Scientist: The target is a DUF306 domain-containing protein from Enterobacterales.

Target sequence: MKKSLFVLAAAMTLGACSMNQNTAVKQTDLQHHRFELLSVDGQTVPAAQGRIPDIEFGSNMHVSGKMCNNFMGQGQLQNNVLTVKGLASTMMMCPDENLNKWDHVISDVLNNGAALTLQENKLTLKQGKHQLIYRLKDRM

Starting minibinder: DDRAAFYNENGEFPFSDEEVEQLKEKIELFPDISIDKDIAYSKRDGNTAYFYDKDGKPLLRVILQ

All structures and binding effects here are computational predictions, not measurements.

What does K26->T + P58->W do to the binder?

Colleague: It ranks far worse than the starting design, which remains the parent sequence. Binder K26, in helix 1, rests against target G86, while P58, in the loop before strand 3, lies against target M91. The variant cannot be placed reliably on the target. Threonine is shorter than lysine and less suited to helices, and tryptophan adds bulk where proline restrains the backbone, so either could be responsible.

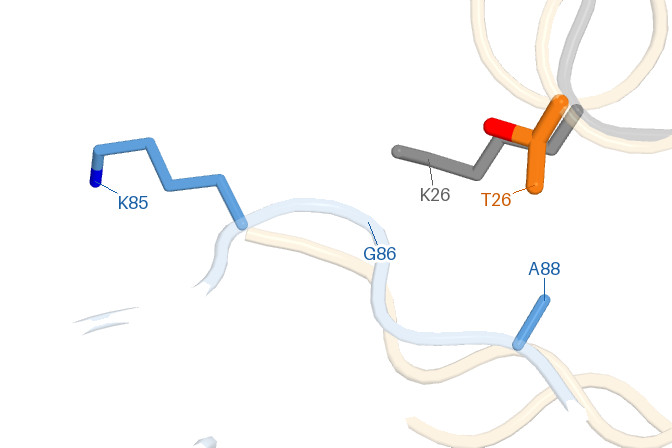
Binder K26->T near target K85, G86 and A88, with the old side chain gray, the new one orange and target residues blue. Each close-up shows one of several predicted models, with close polar atoms joined by dashes; a bond that most other predictions lack is treated as absent in the text.

Scientist: How does R61->K + I63->Q, in strand 3, compare?

Colleague: It ranks about level, so the parent sequence stays. Both positions keep their backbone hydrogen bonds, to target S89 and L87 respectively, and lysine still lies against target M91. Arginine's hydrogen bond to target S107 disappears, as does isoleucine's packing against target G86 and N111. That suggests these side-chain contacts are dispensable while the backbone pairing holds.

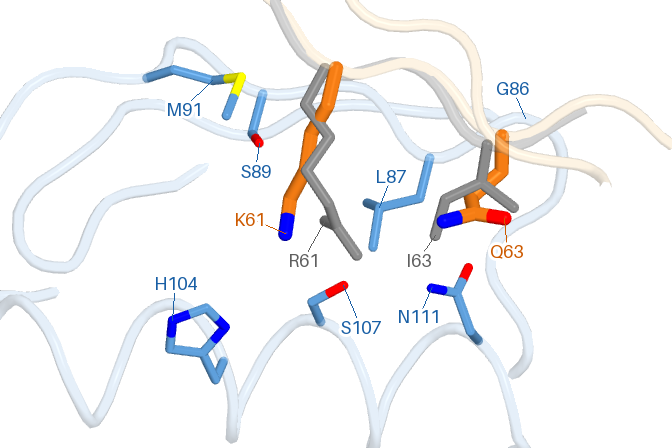
Binder R61->K + I63->Q with target G86, L87, S89, M91, S107 and N111.

Scientist: And F30->Y, in the loop after helix 1?

Colleague: That is predicted to bind more weakly and is dropped. Binder F30 nestles against target M72, A88, S89 and T90. Tyrosine keeps those contacts and adds hydrogen bonds to the target backbone at N70, A88 and S89. Perhaps stripping water from the hydroxyl costs more than the new bonds repay.

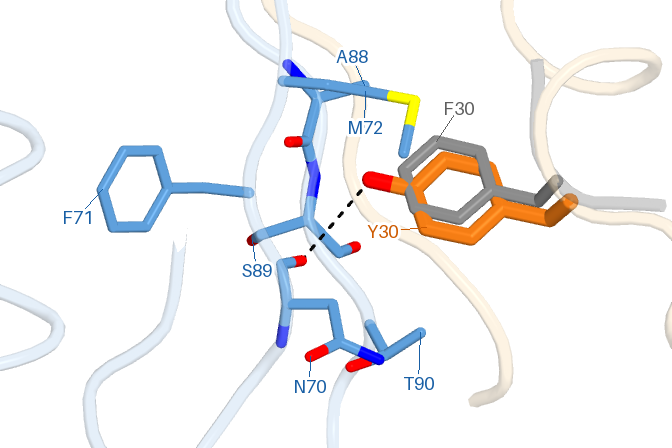
Binder F30->Y among target N70, M72, A88, S89 and T90.

Scientist: What happens with I63->W?

Colleague: It scores above the parent sequence and takes its place. The backbone hydrogen bond to target L87 persists. Where isoleucine touches target G86 and N111, tryptophan spreads across L87, S107 and N111. Its broad ring probably covers more of the surface between the target's loop and helix.

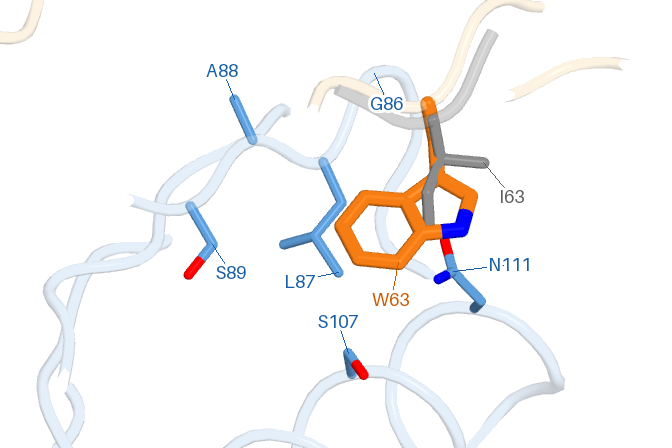
Binder I63->W beside target G86, L87, S107 and N111.

Scientist: With W63 in place, what about Y50->W + R61->M?

Colleague: The pair is predicted to be very harmful and is discarded. Binder Y50, in strand 2, and R61 both lean on target M91, and R61 pairs its backbone with target S89. The variant has no dependable bound arrangement. A larger ring might crowd the space around M91, or losing arginine's charge might matter, but this trial cannot separate the two.

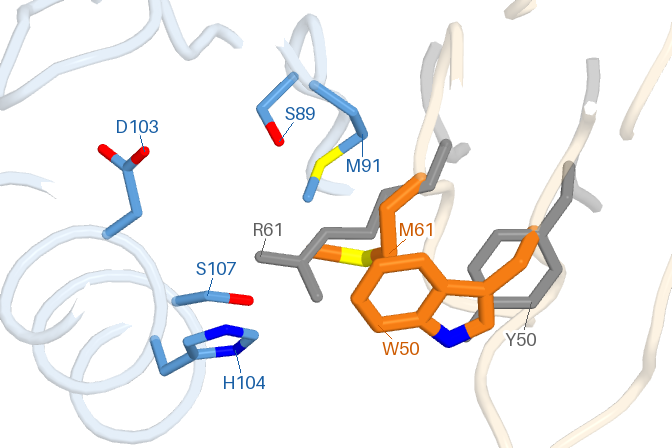
Binder Y50->W + R61->M near target S89, M91, D103, H104 and S107.

Scientist: How does L60->I + R61->N fare in strand 3?

Colleague: It scores far below the parent sequence, which stands. Packing at binder position 60 shifts from target T90 to S89. Asparagine keeps the backbone bond to target S89 and the contact with target M91, and adds another hydrogen bond to S89. These contacts do not readily explain so large a drop, though isoleucine's branching or asparagine's shorter reach may worsen the fit.

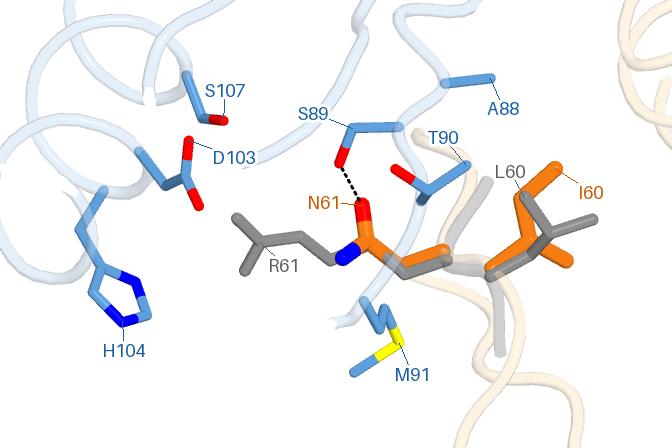
Binder L60->I + R61->N alongside target S89, T90 and M91.

Scientist: What does L29->D do in helix 1?

Colleague: It is predicted to be harmless, but brings no gain and is not kept. Aspartate touches target M72 just as leucine does, so this contact apparently does not require a hydrophobic side chain.

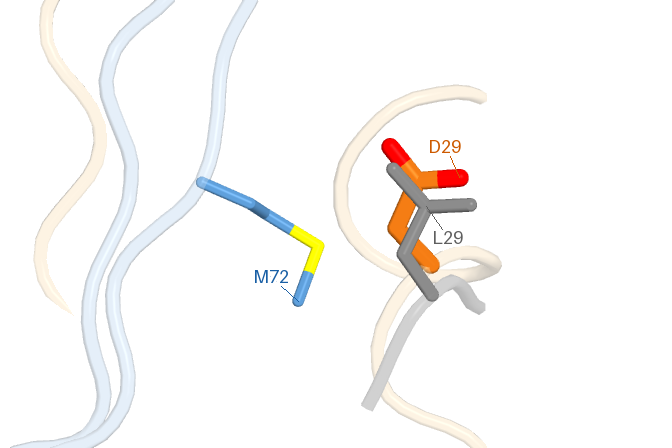
Binder L29->D next to target M72.

Scientist: And the loop substitution S16->D?

Colleague: The ranking hardly moves, and S16 stays. Neither serine nor aspartate makes lasting contact with the target, which probably explains why the added charge matters little.

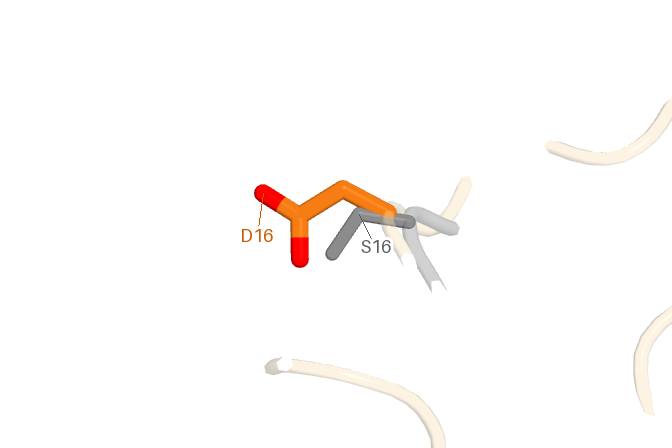
Binder S16->D, with no target residue close enough to be drawn.

Scientist: What comes of R61->V + W63->A?

Colleague: It is predicted to bind much more weakly, so both residues stay as they are. In the parent sequence, R61 meets target M91 and W63 covers target L87, S107 and N111. With both shortened, no trustworthy bound structure emerges. Valine and alanine can still form backbone hydrogen bonds, so I infer that strand pairing needs side-chain support, without knowing which loss matters more.

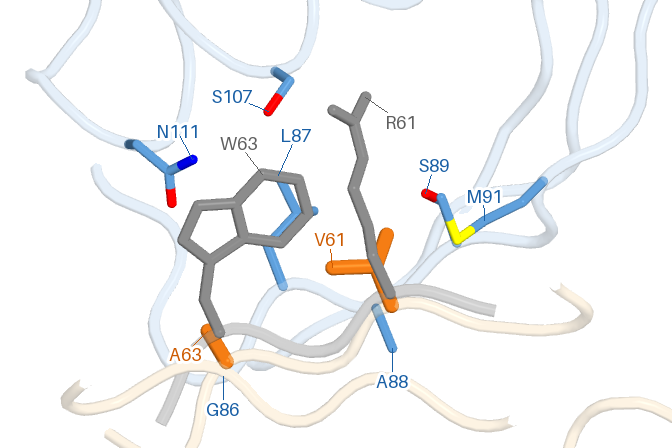
Binder R61->V + W63->A with target L87, S89, M91, S107 and N111.

Scientist: Back in helix 1, how does L29->F rank?

Colleague: About the same, leaving the parent sequence unchanged. Phenylalanine takes over leucine's contact with target M72 and finds no additional partner, so the extra bulk seems to offer nothing.

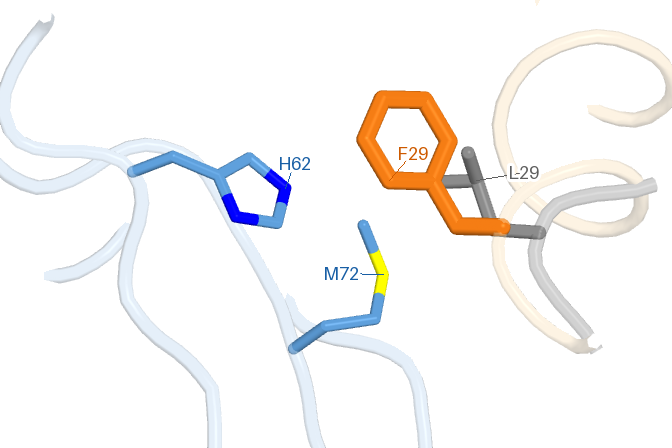
Binder L29->F near target H62 and M72.

Scientist: What is the prediction for L60->D?

Colleague: It ranks far worse and is set aside. Binder L60 sits against target T90, whereas the aspartate variant has no reliable placement. Since the neighbouring L59 and R61 both pair with the target's backbone, a charge here may be poorly solvated and unsettle that pairing. Aspartate is also a poor strand former.

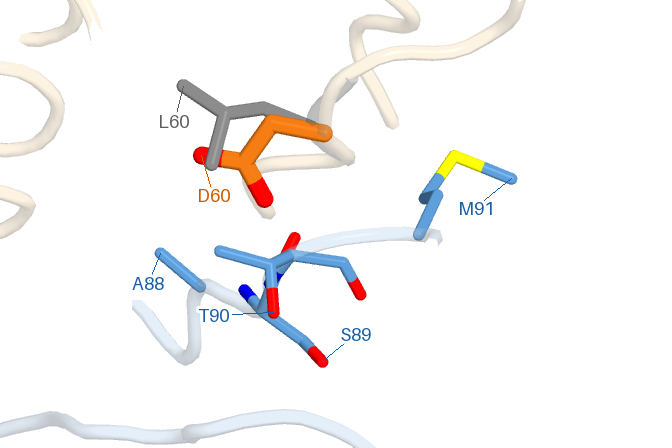
Binder L60->D laid onto the parent sequence's pose, beside target A88, S89, T90 and M91.

Scientist: And L60->Y at the same position?

Colleague: It also scores far below the parent sequence, so leucine stays. Tyrosine still touches target T90, so the contacts alone do not explain the result. Taken with the aspartate and isoleucine variants, it suggests a site sensitive to both shape and polarity, although isoleucine comes with a second substitution.

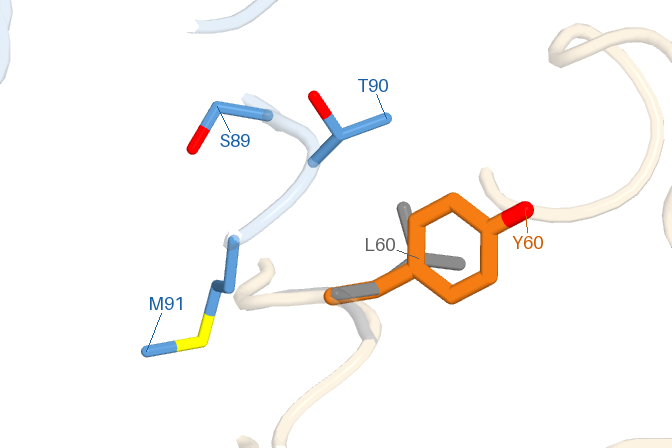
Binder L60->Y beside target S89, T90 and M91.

Scientist: How about Y50->Q + Q65->K?

Colleague: Together they are predicted to be neutral and are not carried forward. Glutamine at binder position 50 maintains the contact with target M91, suggesting that an aromatic ring is optional. At the binder's C-terminus, Q65 rests on target K85, while lysine only grazes K85 and G86. Like charges may keep them apart, with no evident net cost.

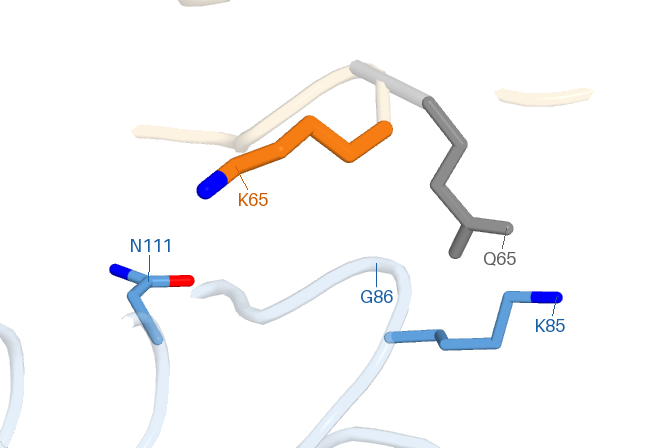
Binder Q65->K near target K85, G86 and N111.

Scientist: What does I33->F do in the loop after helix 1?

Colleague: It scores level with the parent sequence, which keeps I33. Isoleucine only brushes target T90, and phenylalanine makes fuller contact. Binder F30 and L60 already touch that threonine, so further coverage may add little.

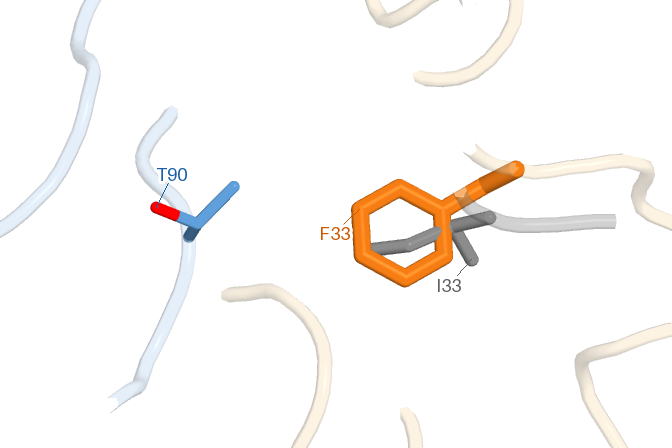
Binder I33->F next to target T90.

Scientist: What about L29->S + D32->E?

Colleague: This pair is predicted to bind more tightly and becomes the parent sequence. Serine preserves the contact with target M72. In the binder's loop, D32 has no stable target partner, while the longer glutamate just reaches target N70 and T90. Binder L60 also gains contact with target S89. Extra reach or a small settling of the interface could contribute, but neither substitution can be credited alone.

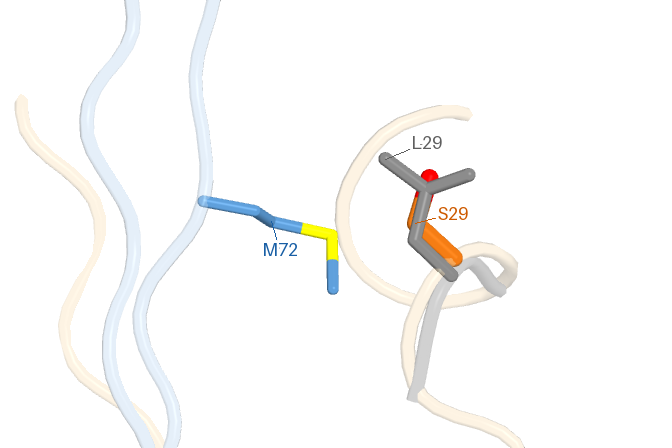
Binder L29->S beside target M72.

Scientist: And the loop substitution I35->L?

Colleague: It is predicted to be helpful and is kept. Neither residue has a persistent target contact, but binder E32 now settles against target T90. Leucine's different branching may reposition the loop, an indirect effect that the contacts do not establish.

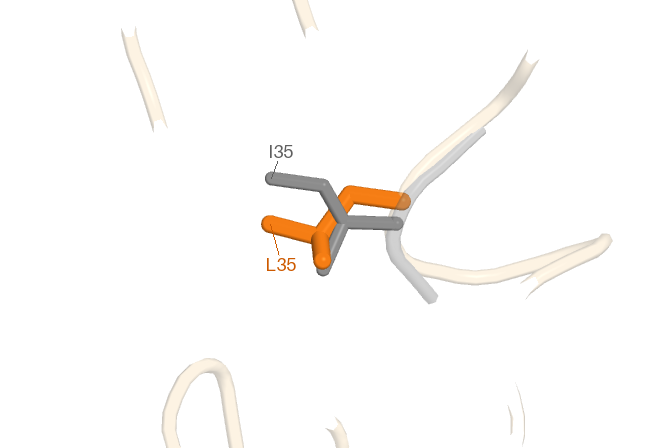
Binder I35->L, with no target residue near enough to be shown.

Scientist: Which design ranks best overall?

Colleague: The one carrying L29->S + D32->E + I35->L + I63->W. It ranks far better than the start, and its interface is predicted with confidence.

Final sequence: DDRAAFYNENGEFPFSDEEVEQLKEKIESFPEISLDKDIAYSKRDGNTAYFYDKDGKPLLRVWLQ

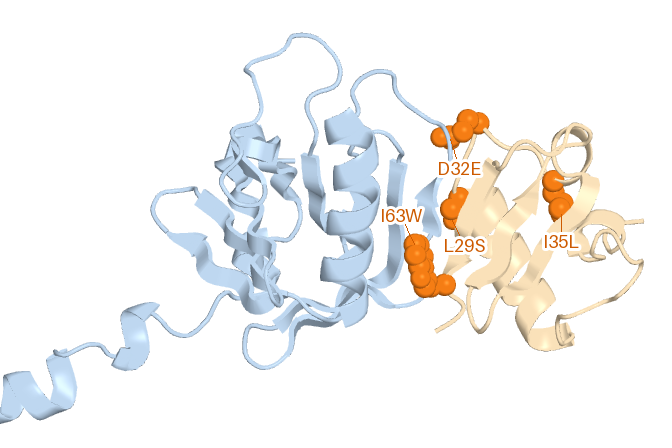
The whole final complex, with the target pale blue, the binder pale orange and side chains that differ from the start as orange spheres.

Scientist: So what does this target want from a binder?

Colleague: The predictions favor a strand that pairs with the target's backbone. Binder L59, R61, W63 and Q65 hydrogen-bond to target M91, S89, L87 and G86 respectively. Along that strand they favor leucine at 60, against target S89 and T90, and a broad tryptophan at 63, reaching target S107 and N111. A long, positively charged residue looks safest at 61, beside target M91, although every substitution there comes paired with another.

Outside the strand, they favor phenylalanine at binder position 30, against target M72 and A88 through T90. They also favor S29 together with E32, which hydrogen-bonds to target N70 in the final model, and L35 away from direct contact. Position 29 tolerates varied chemistry.

They disfavor aspartate or tyrosine at binder position 60, tyrosine at 30, shortening 61 and 63 together, and the pairs K26->T + P58->W, Y50->W + R61->M and L60->I + R61->N. On this surface, preserved backbone pairing and well-fitted side chains appear to do more for predicted binding than extra hydrogen bonds alone.